The target is the cobalt-zinc-cadmium resistance protein CzcD from Luteococcus, possibly a single domain of it: MTTELPLANQSGGCGCGHEHEIEVPTLVAGQIPHAVRHGAIIGALGQLPSGGRMDLVAPHVPTPLLDQIEQLFPGVYSTQVIDPTPQAYRIRFTKA

The starting binder is a nanobody (VHH), numbered sequentially along the chain: EVQLVESGGGLVQAGGSLRLSCVASGIIGMDHEMAWYRQPPGNERDWVATIHKKYTWYADSVKGRFTVSRDNAKNTLYLQMNSLEPEDTATYYCWDNDRKIWGQGTLVTVSS

Modelled complex:
């Protein structure tokens, strides 16, 4: 039995007339099985268009993953940390 | 038991600079994820900066003015604060994310 990838889901269909935020796809690292975690995150980043964004929620900054991304895709992704707490980091990736 | 001790706080005029230090007692892992937080008077503790290995990140409010760094030989984390503003007045705390421990804090007061 395969484990479903956790993906933040907002209902399809734009609410008319007052959208002030663009949905950013969000993965929760702890909900991805460890054995496939880095591959799943990297695969998701690869699906982004130029200028596309994706958030990753994790209990710490995932520097081994960041090293791997820079080795595989030098200069393609940048990161921003969004409103972290000691218990949770939200890392926003932007694809060049 | 490992303790984190901040120092370097004090009263400074707006536009001034301070360097905060956070010294770890006992053995500190050289690659620990370390951070600075601050608690303005009467407010919640806010994130300032994180350092892990070669990576650093900063809150937007301090980016370009503050620099986090460390000296592993001295088991010391630093926060260089330049162009200080009254809004930077707070108690500054060192955080070791690997051990889940806080320092005791050092007060920075920035006068206009």
């Amino acid at each position: 039995m395969t484990t479903e990838l956790p993906l933040a889901n907002q209902s399809g269909g734009c609410g008319c007339g007052h959208e002030h935020e663009i949905e950013v796809p969000t993965l929760v690292a702890g909900q991805i099985p460890h054995a496939v975690r880095h591959g799943a995150i990297i695969g998701a980043l690869g699906q982004l268009p130029s200028g596309g964004r994706m958030d990753l929620v994790a209990p710490h900054v995932p520097t081994p993953l960041l090293d791997q991304i820079e080795q595989l895709f030098p200069g393609v992704y940048s990161t921003q940390v969004i409103d972290p707490t000691p218990q949770a980091y939200r890392i926003r990736f932007t694809k060049a | 038991e490992v303790q984190l001790v901040e120092s370097g706080g004090g009263l400074v005029q707006a536009g001034g600079s301070l360097r905060l230090s956070c010294v770890a007692s006992g053995i500190i892992g050289m690659d620990h994820e370390m951070a600075w937080y601050r608690q303005p008077p009467g407010n919640e503790r806010d994130w300032v900066a994180t350092i892990h290995k070669k990576y650093t990140w900063y809150a937007d409010s301090v980016k370009g003015r503050f620099t986090v760094s460390r000296d592993n030989a001295k088991n010391t984390l630093y926060l260089q604060m330049n162009s200080l503003e009254p809004e930077d007045t707070a108690t500054y705390y060192c955080w070791d994310n690997d051990r889940k421990i806080w320092g005791q804090g050092t007060l920075v007061t920035v006068s206009s």

The site on the target spans a helix (T63, L66, D67, E70), strand residues (T79 to V81, Y89) and loops (P59 to V61, D83 to P86). The binder's CDR2 meets the helix and strands, E33 in CDR1 lies against target H60, V61 and Y89, and binder Y37, W95 and W102 gather around target P86.

All structures and outcomes here are computed estimates, not measurements. Each candidate is built on the incumbent, the best design so far, and compared with it.

## Candidate 1

What does Y55M+N97T do?

Prediction: The modelled interface deteriorates sharply, with no reliable placement of the binder. Y55 in CDR2 normally rests on target T63, L66 and D67 and hydrogen-bonds to D67, while N97 in CDR3 only grazes the target. Losing the tyrosine's ring and hydroxyl is the likelier cause.

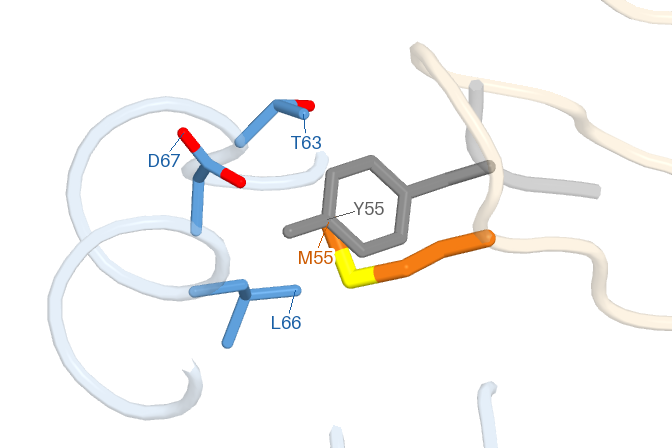
Y55M with target T63, L66 and D67; close-ups show old side chains in gray, new ones in orange and target residues in blue. The close-ups each come from a single predicted structure, whose polar contacts are dashed; the discussion ignores those that don't recur across predictions.

## Candidate 2

How does T50S+Y55F, in CDR2, fare?

Prediction: It is strongly disfavored by the calculation, and its position is uncertain. Serine lacks the methyl that may help T50 pack on target Y89, and phenylalanine lacks a hydroxyl to offer target D67. Either loss could matter.

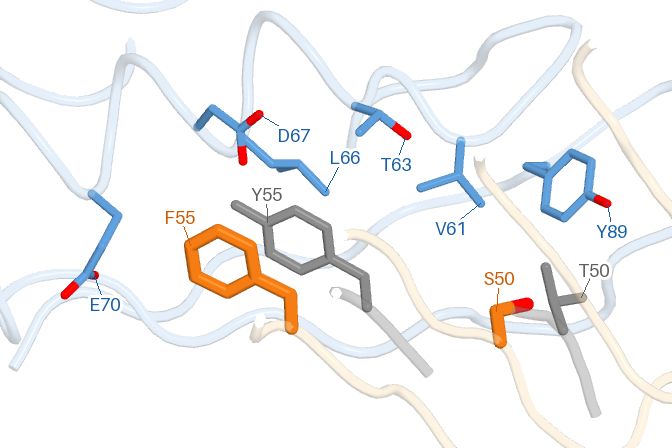
T50S+Y55F with target V61, T63, L66, D67, E70 and Y89.

## Candidate 3

What follows from E33V+K54L?

Prediction: Binding is predicted to weaken greatly, and no dependable complex emerges. Valine cannot reproduce the side-chain hydrogen bonds of E33 to target Y89 and the V61 backbone. Leucine also removes a positive charge that skims target D67.

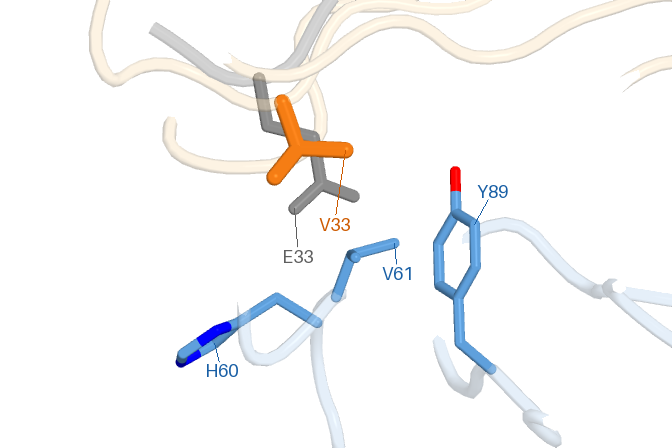
E33V with target H60, V61 and Y89.

## Candidate 4

How does W95Y+K100L, in CDR3, compare?

Prediction: It is far inferior by the score, with no trustworthy docking. W95 lies against target P86, whereas K100 only brushes P59 and P86. These contacts do not reveal which substitution is responsible.

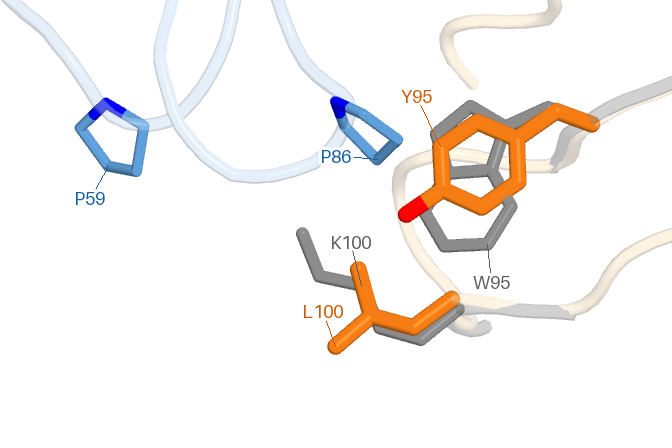
W95Y+K100L near target P59 and P86, with the models superimposed.

## Candidate 5

What does E33Q do in CDR1?

Prediction: The modelled interface improves greatly, making this the incumbent. Q33 keeps the packing and backbone hydrogen bond at target V61 but gives up H60 and Y89. Binder Y37 and N97 gain hydrogen bonds to the target backbone at T85 and P59, respectively. Glutamine has glutamate's reach but is neutral and can donate hydrogen bonds, which plausibly suits a partly enclosed spot beside the target's backbone.

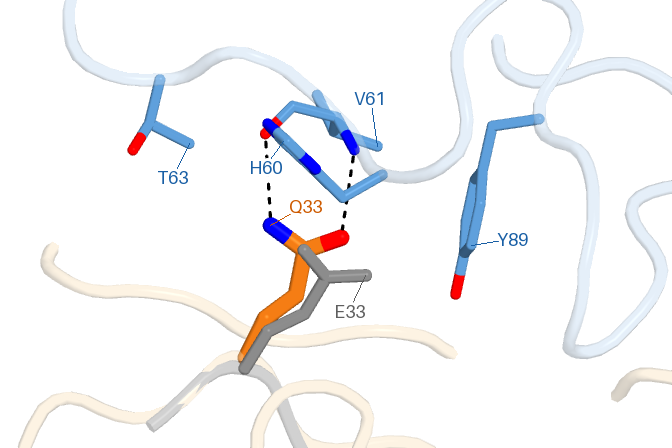
E33Q with target H60, V61, T63 and Y89.

## Candidate 6

What is the effect of A35I+K53V?

Prediction: The candidate is predicted to bind much more weakly, and the model cannot settle its location. A35 sits just short of target Y89, so isoleucine may crowd it. Valine meanwhile removes the charge of K53 near target D67.

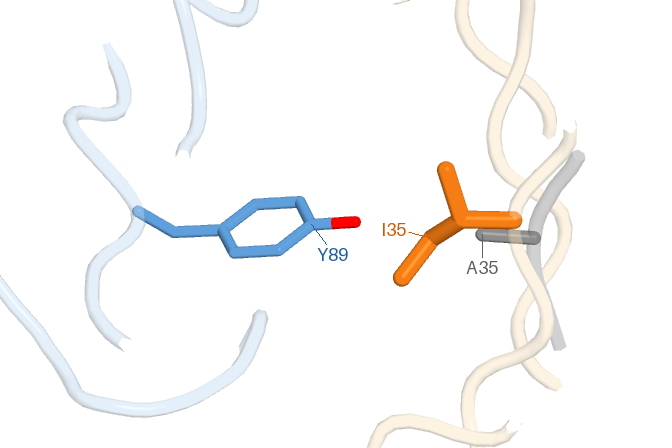
A35I with target Y89.

## Candidate 7

Where does Q33N+Y55H lead?

Prediction: The calculation heavily disfavors it and finds no convincing arrangement. Both side chains remain polar but get shorter, so asparagine may fall short of the target's V61 backbone, and histidine of target D67.

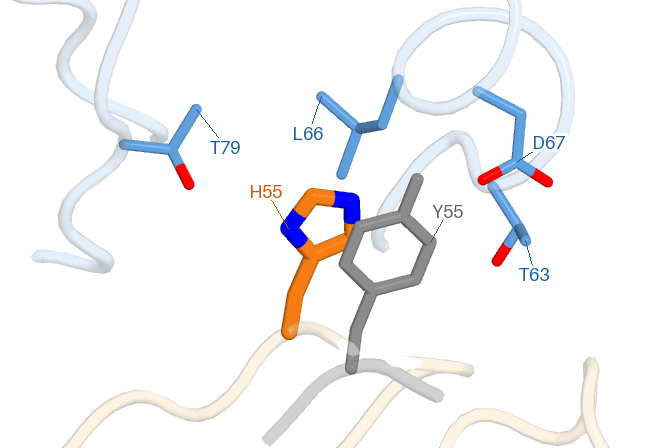
Y55H with target T63, L66, D67 and T79.

## Candidate 8

How does Q33F+Y55N perform?

Prediction: It is far inferior by the score, and the binder docks differently. F33 now lies on target I42 and L72, while N55 touches G46 and hydrogen-bonds to Q47 and the G43 backbone. These contacts apparently do not compensate for leaving target V61 and the helix around D67.

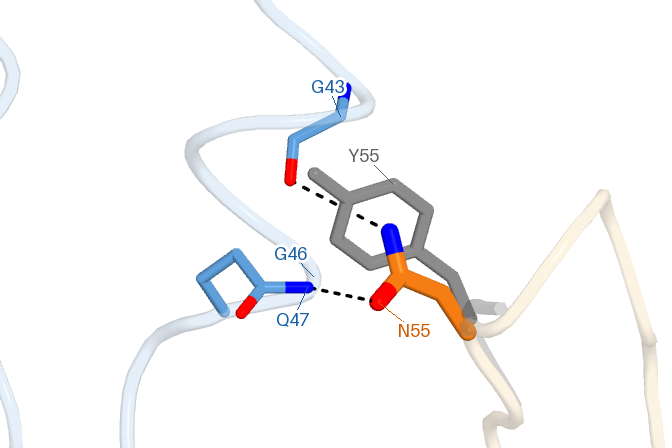
Y55N with target G43, G46 and Q47, with the models superimposed.

## Candidate 9

What comes of Q33L+Y55A?

Prediction: Much weaker binding is predicted, with no well-defined complex. Leucine has no polar group for the target's V61 backbone, and alanine is too small to cover the helix as Y55 does.

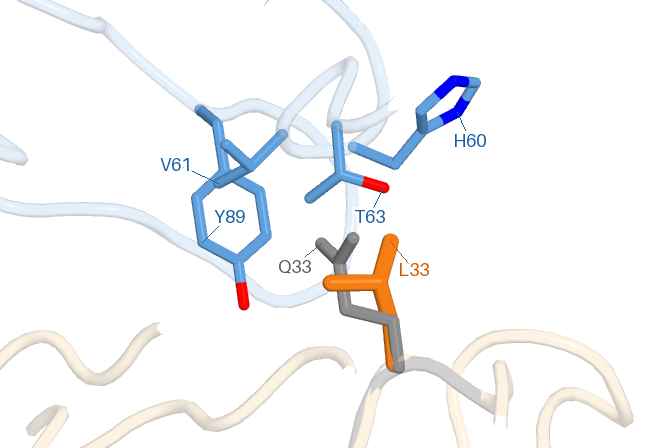
Q33L near target H60, V61, T63 and Y89, with the models superimposed.

## Candidate 10

What does Y55R+W57G do in CDR2?

Prediction: The modelled interface deteriorates severely, leaving the binder's position unresolved. Glycine removes the ring that covers target V61, L66, Q80 and V81 and hydrogen-bonds to T79. Arginine could in principle pair with target D67, but the loop loses two aromatic surfaces at once.

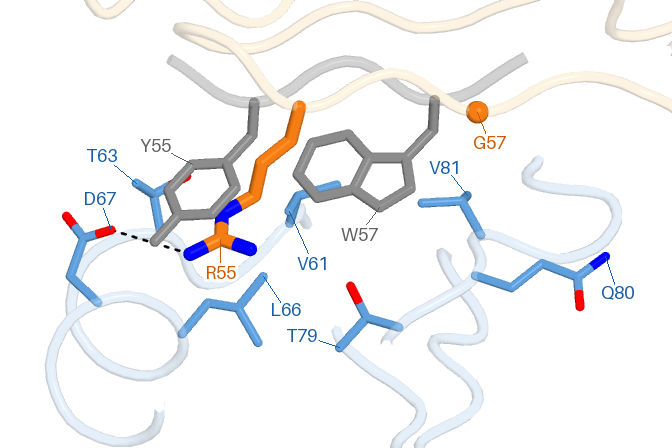
Y55R+W57G with target V61, T63, L66, D67, T79, Q80 and V81.

## Candidate 11

How does T50I+H52K, in CDR2, fare?

Prediction: The calculation favors it, and it becomes the incumbent. I50 gives up a hydrogen bond to target Y89 but packs on both Y89 and P84, rings suited to a nonpolar neighbor. K52 still lies on target T63, but its longer chain hydrogen-bonds to the V61 backbone instead.

Binder Q33 regains target H60 and Y89, and binder K53 forms a salt bridge with target D67, although Y37 loses its bond to target T85. The credit belongs to the two substitutions jointly.

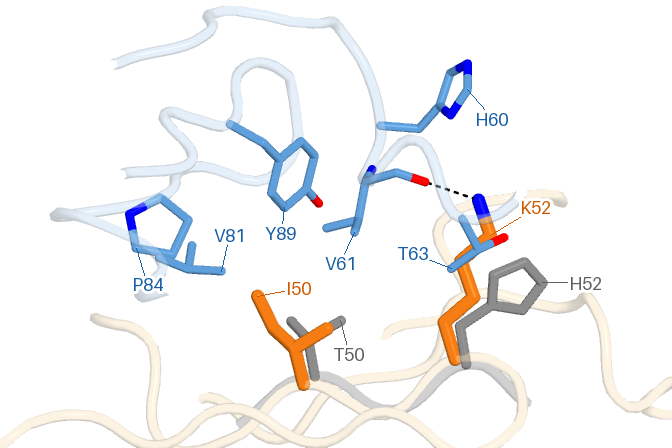
T50I+H52K with target H60, V61, T63, V81, P84 and Y89.

## Candidate 12

What follows from Q33F+Y55G?

Prediction: It is predicted to weaken binding greatly, and no credible docking results. Phenylalanine cannot make the hydrogen bonds of Q33 to target V61 and Y89, and glycine leaves no side chain to meet the helix.

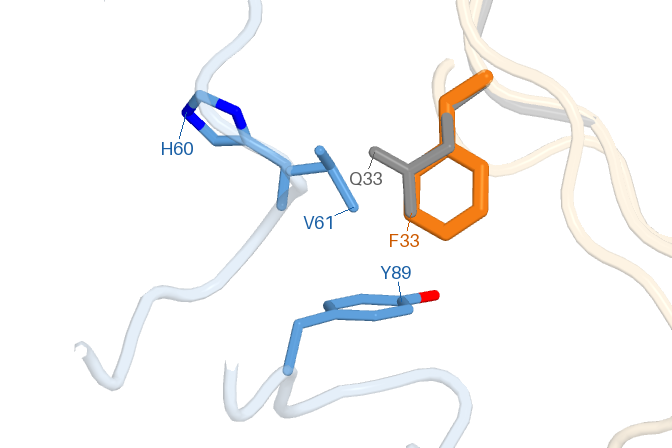
Q33F near target H60, V61 and Y89, with the models superimposed.

## Candidate 13

What does W95F do in CDR3?

Prediction: The score is essentially unchanged, so the incumbent keeps W95. Phenylalanine packs on target P86 as tryptophan does, and binder K100 gains a hydrogen bond to the P86 backbone. A smaller ring seems sufficient, hinting that candidate 4 suffers from the tyrosine hydroxyl or from K100L.

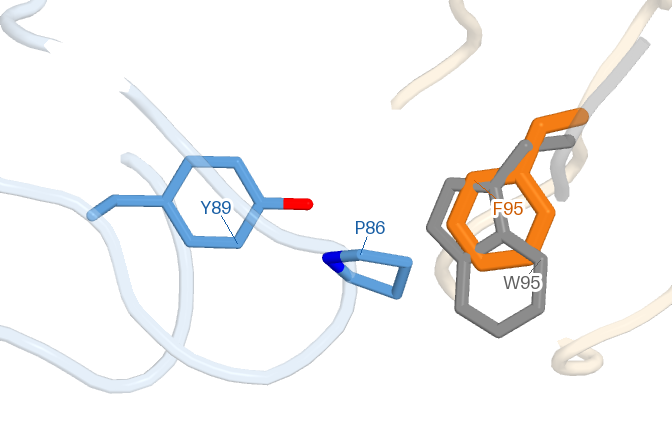
W95F with target P86 and Y89.

## Candidate 14

How does K52I+Y55I, in CDR2, compare?

Prediction: It is strongly disfavored by the calculation. I52 still touches target T63 but loses the V61 backbone bond, I55 only grazes target D67, and binder Q33 slips off target H60. Short, branched hydrocarbons seem to lack the reach and polar tips used here.

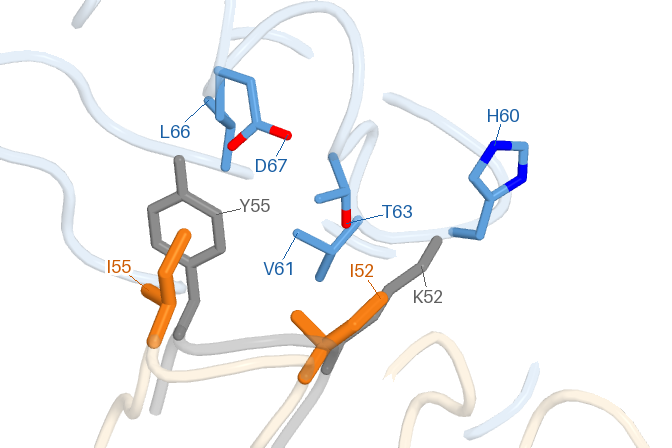
K52I+Y55I with target H60, V61, T63, L66 and D67.

## Candidate 15

What is the effect of I50M+Y55L in CDR2?

Prediction: The modelled interface deteriorates markedly. M50 stays on target Y89 and exchanges P84 for V61 and V81. L55 retains only target L66, losing T63 and the D67 hydrogen bond, which suggests that hydrophobicity alone cannot replace tyrosine.

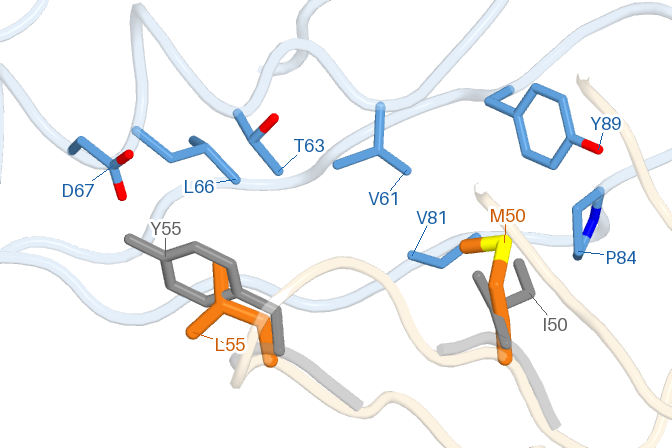
I50M+Y55L with target V61, T63, L66, D67, V81, P84 and Y89.

## Candidate 16

What comes of Y55N+K100R?

Prediction: This candidate is predicted to bind far more weakly. R100 gains a hydrogen bond to the target's P86 backbone, but N55 makes only glancing contact with target T63 and D67. The lost hold on the helix probably outweighs that gain.

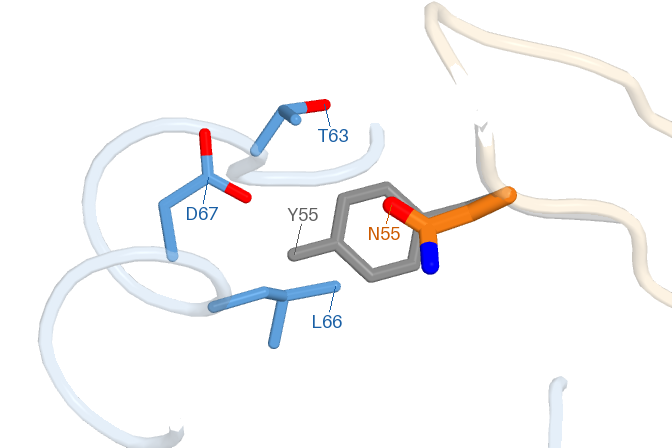
Y55N with target T63, L66 and D67.

## Candidate 17

How does W57Y+N97H perform?

Prediction: It is superior by the score and becomes the incumbent. In CDR2, Y57 keeps target V61, Q80, V81 and the T79 hydrogen bond, trading packing on L66 for packing on T79. In CDR3, H97 preserves the packing and hydrogen bond that N97 now makes with target Y89, and adds backbone bonds to P59 and P86. Its ring nitrogens may help bridge the two target loops, though neither substitution is tested alone.

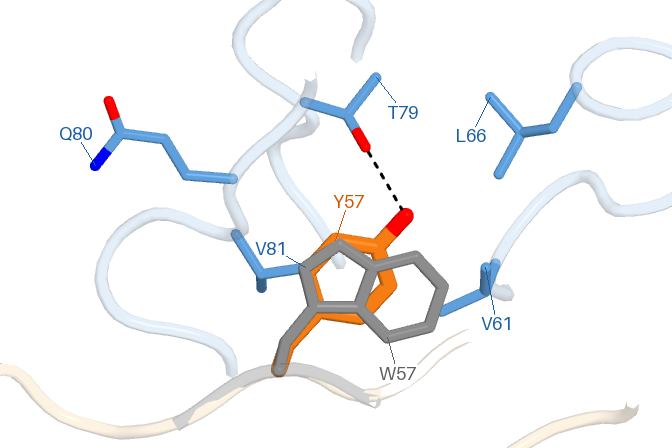
W57Y with target V61, L66, T79, Q80 and V81.

## What the target wants

The best design overall carries E33Q+T50I+H52K+W57Y+N97H and is far superior to the start by the score, with a confidently modelled interface: EVQLVESGGGLVQAGGSLRLSCVASGIIGMDHQMAWYRQPPGNERDWVAIIKKKYTYYADSVKGRFTVSRDNAKNTLYLQMNSLEPEDTATYYCWDHDRKIWGQGTLVTVSS

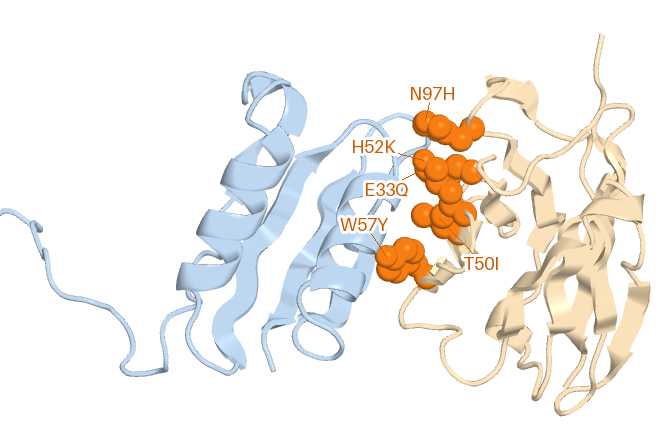
The final complex, with the target pale blue, the binder pale orange and side chains that differ from the start as orange spheres.

Along the target's P59 to V61 loop, the predictions favor binder side chains able to donate hydrogen bonds to the backbone: Q33, K52 and H97. Only the benefit of Q33 is established in isolation.

At the helix, they favor Y55, which combines broad packing with hydrogen bonding to target D67, and K53 supplies a complementary charge. Every candidate replacing Y55 is predicted to be far worse, although each also carries a second substitution.

Elsewhere, they favor nonpolar I50 against target P84 and Y89, an aromatic hydrogen-bonding residue at 57 over the T79 to V81 strand, and tryptophan or phenylalanine at 95, joining binder Y37 and W102 around target P86.

The calculations argue against glutamate at binder position 33. Less directly, from paired substitutions, they discourage shorter or nonpolar residues there, any replacement of Y55, glycine at 57, and added bulk at 35 combined with loss of the charge at 53.